# Editing an antibody against phospholipase A2

The target was phospholipase A2 from a teleost fish: MNTCVTVFFLAVGLSVVHSLDYRALHQFRAMILCMKPDSWPALDYADYGCYCGLGGSGNPVDELDRCCQVHDQCYSDAMQHPECWPILDNPYTEIYDYTCDEANKKLTCTSSNDECEMFICECDRKAAECFGISTWHPEHEHLPSDRCQ

The starting binder was an antibody Fv, a pair of heavy and light variable domains: VH: DVQLQESGPSLVKPSQTLSLTCSVTGDSITNKYWSWIRKFPGNRLEYMGYVGYGRRKNYNPSLKSRISITRDTSKNQYYLDLNSVTTEDTATYYCANFSLKYWGQGTLVTVSA VL: DIVLTQSPATLSVTPGNSVSLSCRASQSVYQFLHWYQQKSHESPRLLIKYISQRESGIPSRFRGRGRGTRFRLSINSVETEDFGMYFCQQSETELSTFGGGTKLEIK

The two are predicted to dock like this:
């Protein structure tokens, strides 16, 4: 890598410690807000349990943590399809189409999505609906990493 | 059905602390975020800040540590304290939920000698 | 700090005509742009959330559109109860900001 690219990776690595991929984050955030309109997902789920936030290992500590584990795996599965990489690499665009029925707490990934967009949308939909029915436990926020082995 | 209601003094002297209470009914404040907003003469809205659960809170930088937002879950209330007020703090004060869907009716607070 | 600039500041219209109000953000707010109506001596009323989603009970003559930094609120066939102040609000950042407002008044 050239010097400019190397500096960019280091800066992005330091910044990303506190955030997820922007393109998935803001649409996924909006899905979570459909289910829990009074939450702040970037704070509430950025460092929770073993799987909510960056990385993941060990056994999930509760149902919410399990929602995050499944979501992490769902994105990992999408990465096995190189045709989906351009969608996953686009940090600033809307990457799929969905609807929110807030009254019924129902998210729908629409038929206008192509195969990759639908896969990623379904990853986010399932997690957001899972978050909506899972209890948030204060003792699991900022969980020490030695509890995740 | 969530309802919010502001209460507190309508007149405060300069240099004093403005203290308001928001009473919430129809929902528990325990695991949610709650906001204060004010509207100045001339129809400008300013988001003042919020309080959440644990130690979560954040304040508009324009208020420069004069502001404190606290809560009492046993009373299902949250509070605004604004220190060292001036006449420029004259406004209608609203409490609201975090998504700004449910608002109190607002209370006009006048700061004058 | 995300600045929302609304234009025009005042919009005079005869009931029955249609209008469009503008909100521009200083940086992208993605879908986190919302519209409020406030009549004299009332609290703000949420009209449109997430650019285009009408709140329950809001008439279909209110429509929102936009993307990124540029947003519009349209009112088709303005009715007398529609006069008042209109604000856009962004929730992209932890601390929300509001536009300066557009006053919709009878011509």
């Amino acid at each position: 890598m050239n010097t400019c690219v190397t500096v960019f990776f280091l800066a992005v690595g330091l910044s990303v410690v506190h955030s997820l991929d922007y393109r998935a984050l803001h649409q996924f955030r909006a899905m979570i807000l459909c289910m829990k309109p009074d939450s702040w997902p970037a704070l509430d789920y950025a460092d929770y349990g073993c799987y909510c936030g960056l990385g993941g290992s060990g056994n999930p500590v509760d149902e919410l943590d399990r929602c995050c584990q499944v979501h992490d795996q769902c994105y990992s599965d999408a990465m096995q399809h190189p045709e989906c990489w351009p969608i996953l690499d686009n940090p600033y665009t809307e990457i799929y189409d969905y609807t929110c029925d807030e009254a019924n707490k129902k998210l729908t990934c629409t038929s206008s999505n192509d195969e990759c967009e639908m896969f990623i949308c379904e990853c986010d939909r399932k997690a957001a609906e899972c978050f909506g029915i899972s209890t948030w436990h204060p003792e699991h926020e900022h969980l020490p990493s030695d509890r995740c082995q | 059905d969530v309802q919010l209601q502001e209460s507190g003094p309508s007149l405060v002297k300069p240099s004093q602390t403005l203290s308001l209470t928001c009473s919430v009914t129809g929902d528990s404040i325990t695991n949610k975020y709650w906001s204060w907003i004010r509207k100045f003469p001339g129809n400008r809205l300013e988001y003042m800040g919020y309080v959440g659960y644990g130690r979560r809170k954040n304040y508009n930088p324009s208020l420069k540590s004069r502001i404190s937002i606290t809560r009492d879950t046993s009373k299902n209330q949250y509070y605004l304290d604004l220190n060292s007020v001036t006449t420029e703090d004259t406004a209608t004060y609203y409490c609201a939920n975090f998504s700004l869907k449910y608002w109190g009716q607002g209370t006009l607070v006048t700061v004058s000698a | 700090d995300i600045v929302l600039t609304q234009s025009p500041a005042t919009l005079s219209v005869t009931p029955g005509n249609s209008v469009s109000l503008s909100c521009r953000a200083s940086q992208s707010v993605y879908q986190f742009l919302h519209w409020y109506q406030q009549k004299s001596h009332e609290s703000p009323r949420l009209l449109i959330k997430y650019i285009s989603q009408r709140e329950s009970g809001i008439p279909s003559r209110f429509r929102g559109r936009g993307r990124g930094t540029r947003f519009r609120l349209s009112i088709n066939s303005v009715e007398t109860e529609d006069f008042g102040m209109y604000f856009c609000q962004q929730s992209e950042t932890e601390l929300s900001t509001f536009g300066g407002g557009t006053k919709l008044e009878i011509k």

The heavy chain covered the target's D38–W40 loop, the helical residues L43 and D44, and nearby W136 and E141. The light chain lay against a helix bearing H26, R29 and A30, and reached E102.

Antibody residues are marked heavy or light, and unmarked residues belong to the target. Numbering is sequential along each chain. All structures and changes in binding were computed, with nothing measured at the bench.

## Mutant 1

Heavy Y53S, light Y30T and light Y50G replaced three tyrosines. Heavy Y53 had hydrogen-bonded to D44 and leaned on W136, light Y30 had rested against H26, and light Y50 had grazed L33.

The mutant was predicted to fall far short of the starting design. It had no reliable pose, so lost aromatic packing was only a possible cause.

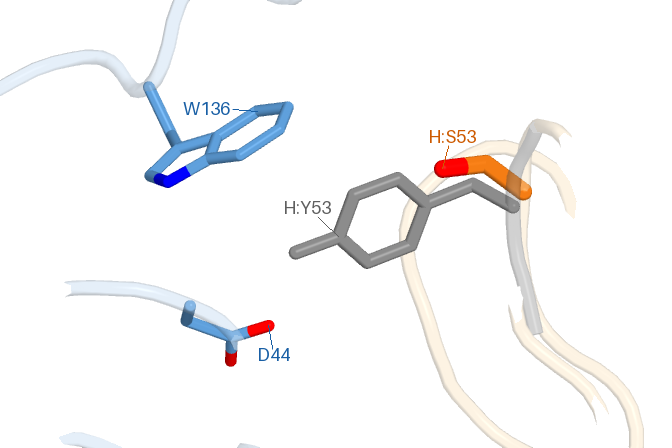
Heavy Y53S overlaid on the earlier pose, with the old side chain gray, the new one orange, and target D44 and W136 blue. These views use one predicted model apiece and draw its polar contacts as dashes; the text goes by what most predictions agree on, which may be fewer bonds.

## Mutant 2

Light Y30L replaced the ring against H26. Light Q31K replaced a glutamine that had touched A30 and hydrogen-bonded to the H26 backbone.

On this prediction, the pair made binding much weaker. The antibody could not be placed with confidence, and neither edit could be singled out.

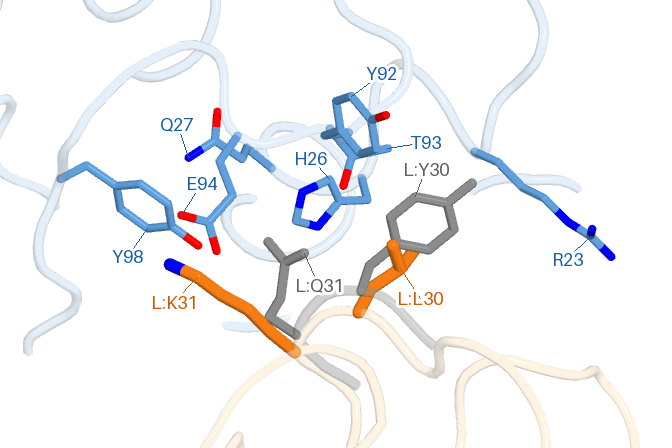
Light Q31K and Y30L near target R23, H26, Q27 and Y98.

## Mutant 3

Light Y30S shrank the side chain against H26, while heavy K32E and light E94K reversed two charges. Heavy K32 had brushed D38, and light E94 had brushed W40 and L43.

This was a far weaker predicted hit than the start, with no dependable pose. Losing the ring or placing an acid near D38 may have contributed.

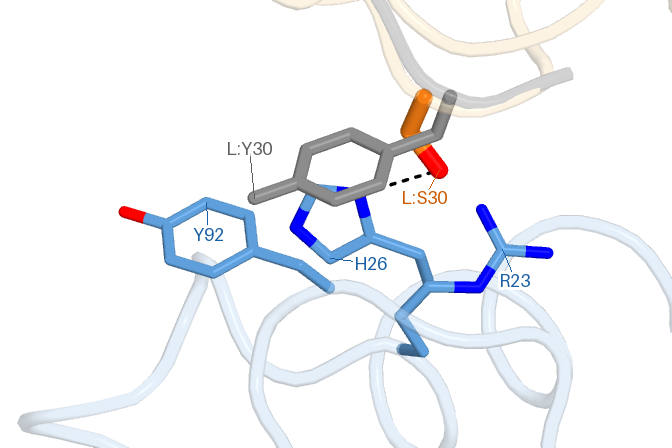
Light Y30S beside target R23, H26 and Y92.

## Mutant 4

Light E55R reversed a negative charge close to the likewise negative E102. Light S91A changed a residue whose backbone had hydrogen-bonded to R29.

Modelled binding remained comparable, so the starting design stayed. Light R55 found no steady partner, while light A91 kept the backbone bond, which apparently needed no serine hydroxyl.

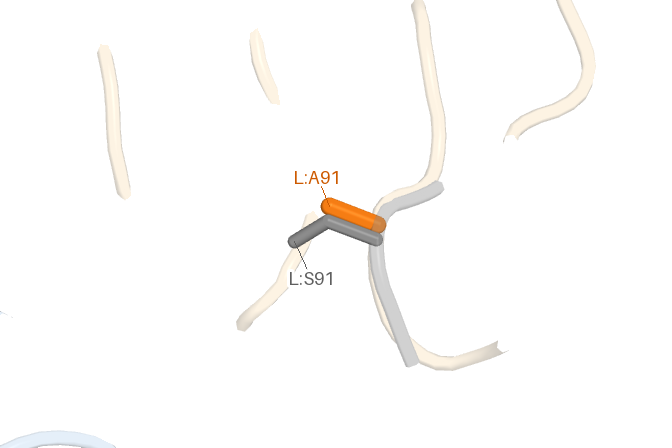
Light S91A, with no target residue close enough to draw.

## Mutant 5

Light K49N removed a framework lysine salt-bridged to E102. Light E92W replaced a glutamate that had held R29 through a salt bridge and a backbone hydrogen bond.

Predicted binding was preserved, and the edits were not kept. Light N49 only grazed E102, while light W92 lay against H26 and R29 and retained its backbone bond. Light S91 lost its bond to R29, but light Q31 gained one to Y98 and light F32 reached L33. The new contacts may have offset the lost salt bridges.

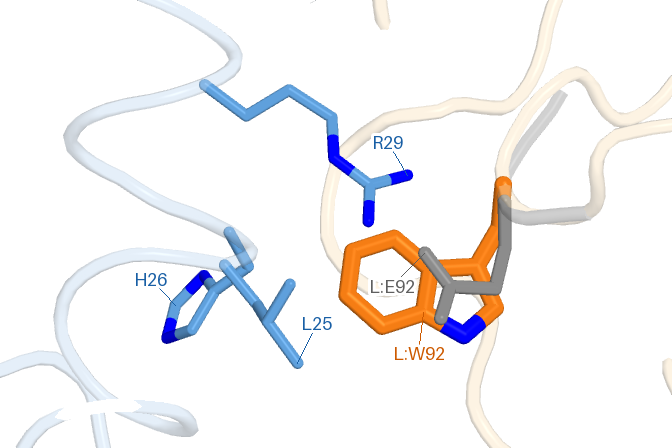
Light E92W beside target L25, H26 and R29.

## Mutant 6

Heavy Y53N, R56N and S99V came together. The tyrosine had contacted D44 and W136, and the serine had hydrogen-bonded to D38. The arginine had touched L43, bonded to its backbone and formed salt bridges with D44 and E141.

The mutant underperformed the start in the prediction and gave no trustworthy pose. Stripping partners from three target acids was a plausible reason.

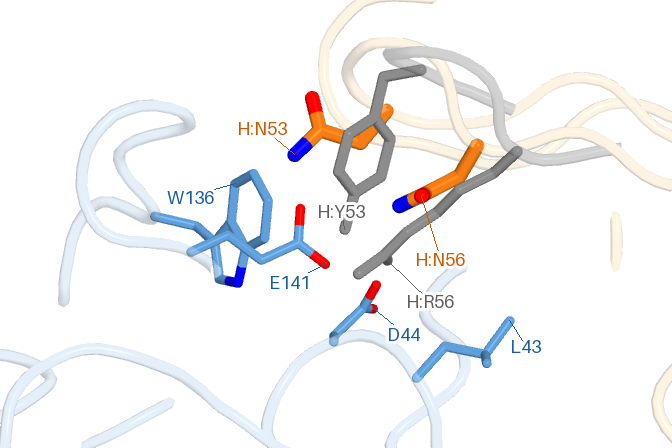
Heavy R56N and Y53N near target L43, D44, W136 and E141.

## Mutant 7

Heavy N97R replaced a hydrogen-bond partner of D38. Light Y30H and Y50V replaced the tyrosines resting on H26 and grazing L33, respectively.

Together they were expected to make binding weaker. The pose was too uncertain for contacts to explain why.

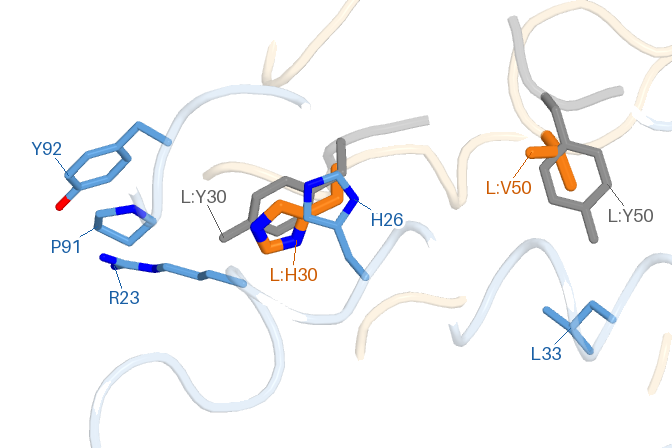
Light Y30H and Y50V near target R23, H26 and L33.

## Mutant 8

Light Y30P alone replaced the tyrosine against H26.

The result was a much weaker predicted hit than the start, without a reliable pose. Every mutant lacking this tyrosine had fared poorly, suggesting that its ring mattered, although proline could also have distorted the loop.

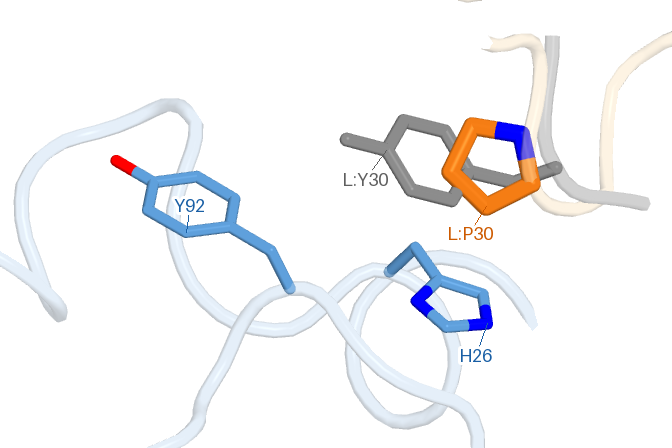
Light Y30P beside target H26 and Y92.

## Mutant 9

Heavy Y53M replaced the tyrosine that had hydrogen-bonded to D44 and leaned on W136.

Computed binding improved, making this the best design so far. Heavy M53 gave up the hydrogen bond but nestled against both residues. Heavy N31 also reached P138, and light F32 reached L33. A long, flexible, nonpolar side chain probably fitted this spot better, offering packing that the shorter serine and asparagine tried earlier could not.

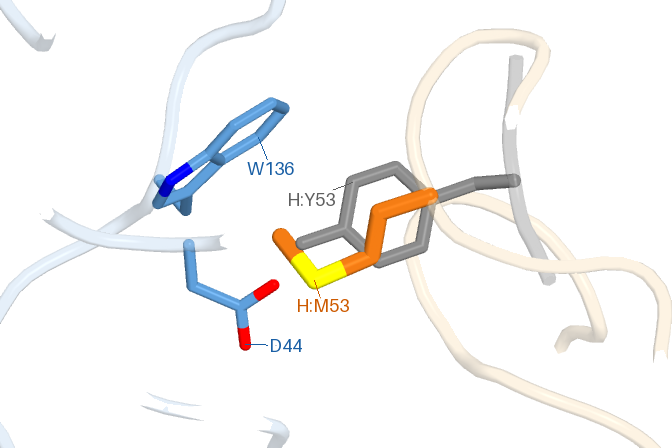
Heavy Y53M beside target D44 and W136.

## Mutant 10

Heavy Y33I replaced a tyrosine that had pressed against W40 and D44 and hydrogen-bonded to the latter. Heavy M53F changed the new methionine against D44 and W136, and light Q31M changed a contact with A30.

Predicted binding was severely impaired relative to mutant 9. Heavy I33 merely grazed D38 and heavy F53 kept only W136, though light M31 touched H26, Q27 and A30. Other heavy contacts with P138, D38 and the L43 backbone disappeared. The heavy chain's losses seemingly outweighed the light chain's gains.

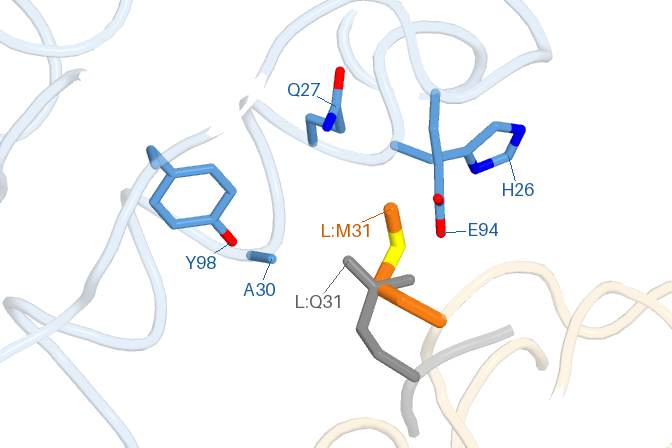
Light Q31M near target H26, Q27 and A30.

## Mutant 11

Heavy Y33F removed just the hydroxyl from the tyrosine contacting W40 and D44.

The mutant was predicted to trail the best design so far by a wide margin, and no convincing pose emerged. Since the ring remained, the hydrogen bond to D44 was the likely missing piece.

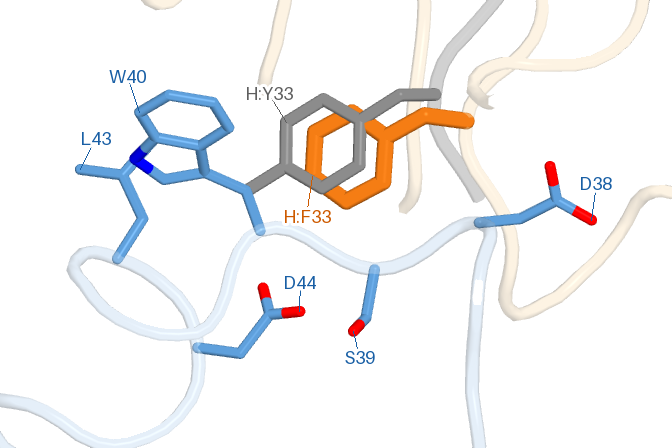
Heavy Y33F among target D38, S39, W40, L43 and D44.

## Mutant 12

Heavy N31Q lengthened a residue touching P138. Light S91D and E92H changed two residues whose backbones had bonded to R29, the glutamate also forming a salt bridge with it.

On this prediction, the edits made binding much stronger, and all three were carried forward. Heavy Q31 lay against W136 and hydrogen-bonded to its backbone. Light D91 kept its backbone bond, light H92 only skimmed H26, R29 and W40, and light Q31 left A30.

Heavy K32 now pressed on D38, while heavy Y33 touched S39 and made a backbone-to-backbone bond with D38. This heavy loop may have seated better, but no single edit could take the credit.

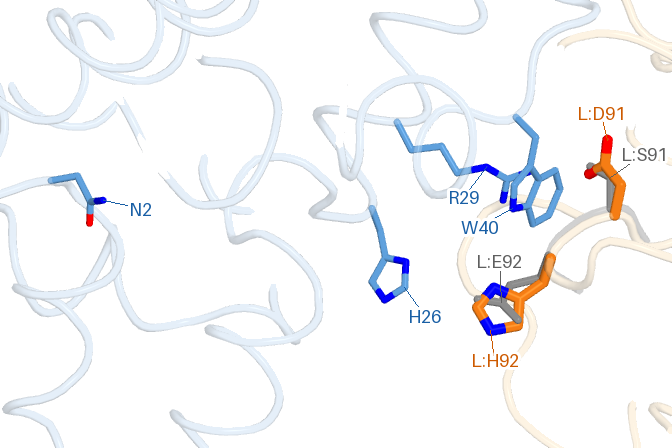
Light E92H and S91D near target H26, R29 and W40.

## Mutant 13

Heavy K101R changed a lysine with no steady target contact, light K49R changed the one paired with E102, and light T93M changed a threonine grazing W40.

The predicted hit was comparable to mutant 12, which stayed the best design so far. Heavy R101 took up a salt bridge with E102 as light R49 let go, plausibly an even trade. Light M93 only brushed S19 and W40.

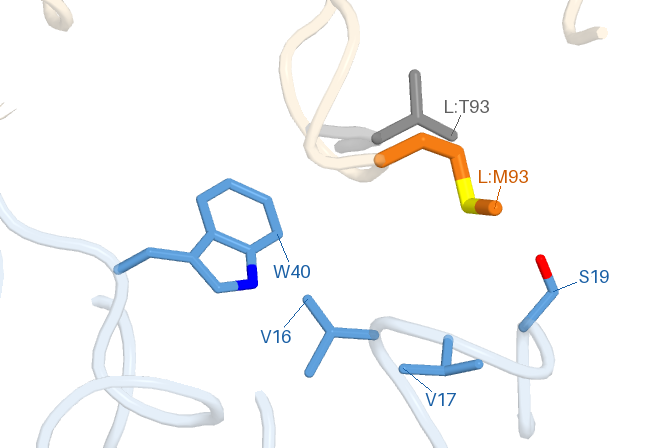
Light T93M near target V16, V17, S19 and W40.

## Mutant 14

Heavy F98D replaced a phenylalanine that had lain across D38, S39 and W40, with its backbone bonded to D38.

Modelled binding deteriorated sharply. Heavy D98 retained only packing against D38, and heavy S99 lost touch with P37. Aspartate was probably too short to span the loop, and its charge ill suited to D38.

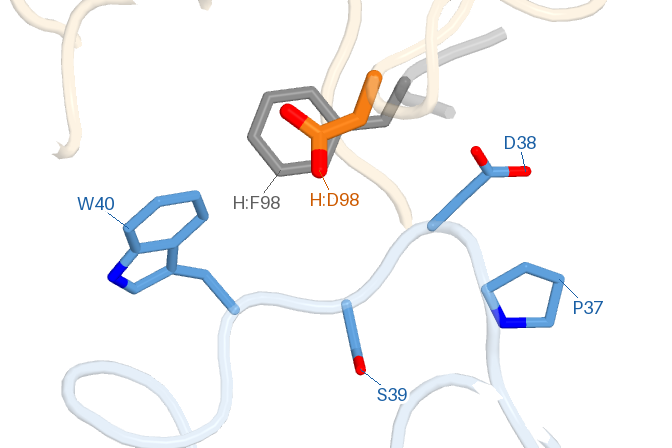
Heavy F98D beside target P37, D38, S39 and W40.

## Mutant 15

Heavy F98R replaced the same ring on the D38–W40 loop, while heavy K57T changed a residue with no steady target contact.

Predicted binding was improved, and both edits were kept. Heavy R98 packed against D38 and W40, retained its backbone bond to D38, and added hydrogen bonds to the P37 and S39 backbones. Light H92 gained a backbone bond to R29.

Arginine's reach and hydrogen-bond donors likely outweighed its closeness to positive R29. Heavy T57 made no steady contact, though its effect was not tested separately.

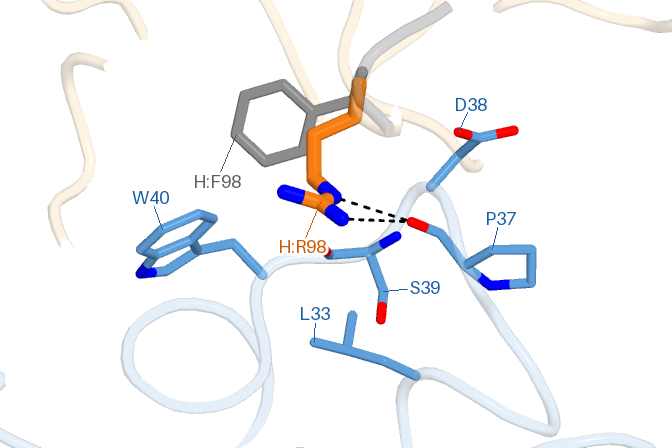
Heavy F98R among target L33, P37, D38, S39 and W40.

## Mutant 16

Light E94V shortened a glutamate that by now rested against W40 and L43.

The mutant was computed to underperform the best design so far. Light V94 kept W40 but lost L43, perhaps for lack of reach.

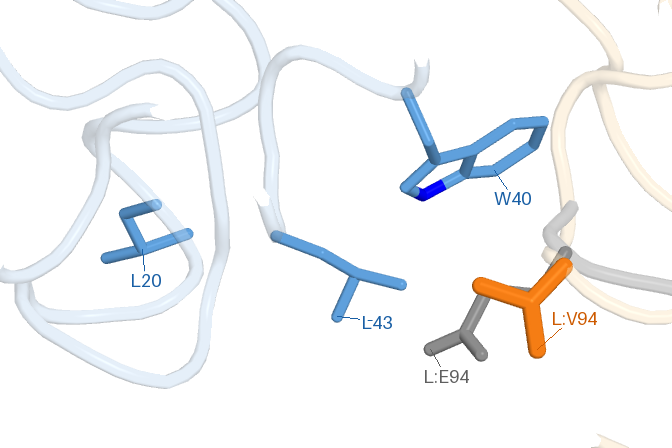
Light E94V near target L20, W40 and L43.

## What this target wanted

The best design was mutant 15, with a confidently modelled interface and far better predicted binding than the start. It carried heavy N31Q, Y53M, K57T and F98R, plus light S91D and E92H.

Its sequence was: VH: DVQLQESGPSLVKPSQTLSLTCSVTGDSITQKYWSWIRKFPGNRLEYMGYVGMGRRTNYNPSLKSRISITRDTSKNQYYLDLNSVTTEDTATYYCANRSLKYWGQGTLVTVSA VL: DIVLTQSPATLSVTPGNSVSLSCRASQSVYQFLHWYQQKSHESPRLLIKYISQRESGIPSRFRGRGRGTRFRLSINSVETEDFGMYFCQQDHTELSTFGGGTKLEIK

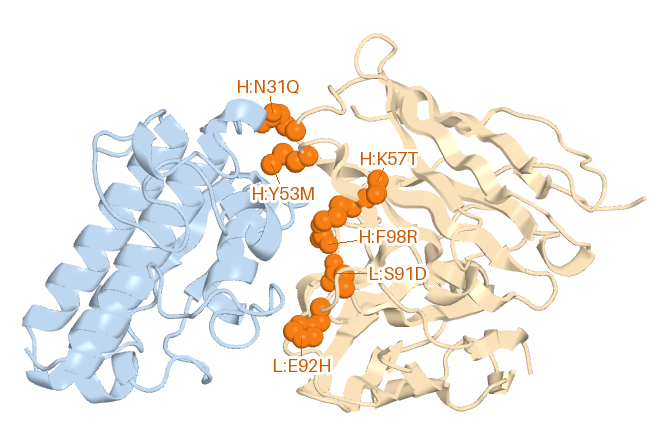
The final complex, with the target pale blue, the binder pale orange and the changed side chains as orange spheres.

The predictions favored a heavy chain rich in hydrogen-bond partners for the P37–W40 loop and D44. That meant tyrosine, hydroxyl included, at heavy 33, and apparently arginine at heavy 98. Flexible methionine at heavy 53 suited the surface of D44 and W136. Heavy Q31 against W136, heavy K32, N97 and S99 around D38, and heavy R56 bridging D44 and E141 completed the network, though none was tested alone.

On the light chain, the favored designs kept aromatic Y30 and F32 against the target's H26 helix. Light 94 did better with glutamate than valine, while light 91 and 92, which held R29 through their backbones, accepted varied side chains. Mutants that rearranged charges around E102 brought no predicted gain.

The clearest things to avoid, on these predictions, were removing the heavy Y33 hydroxyl, putting aspartate at heavy 98 and giving up light Y30.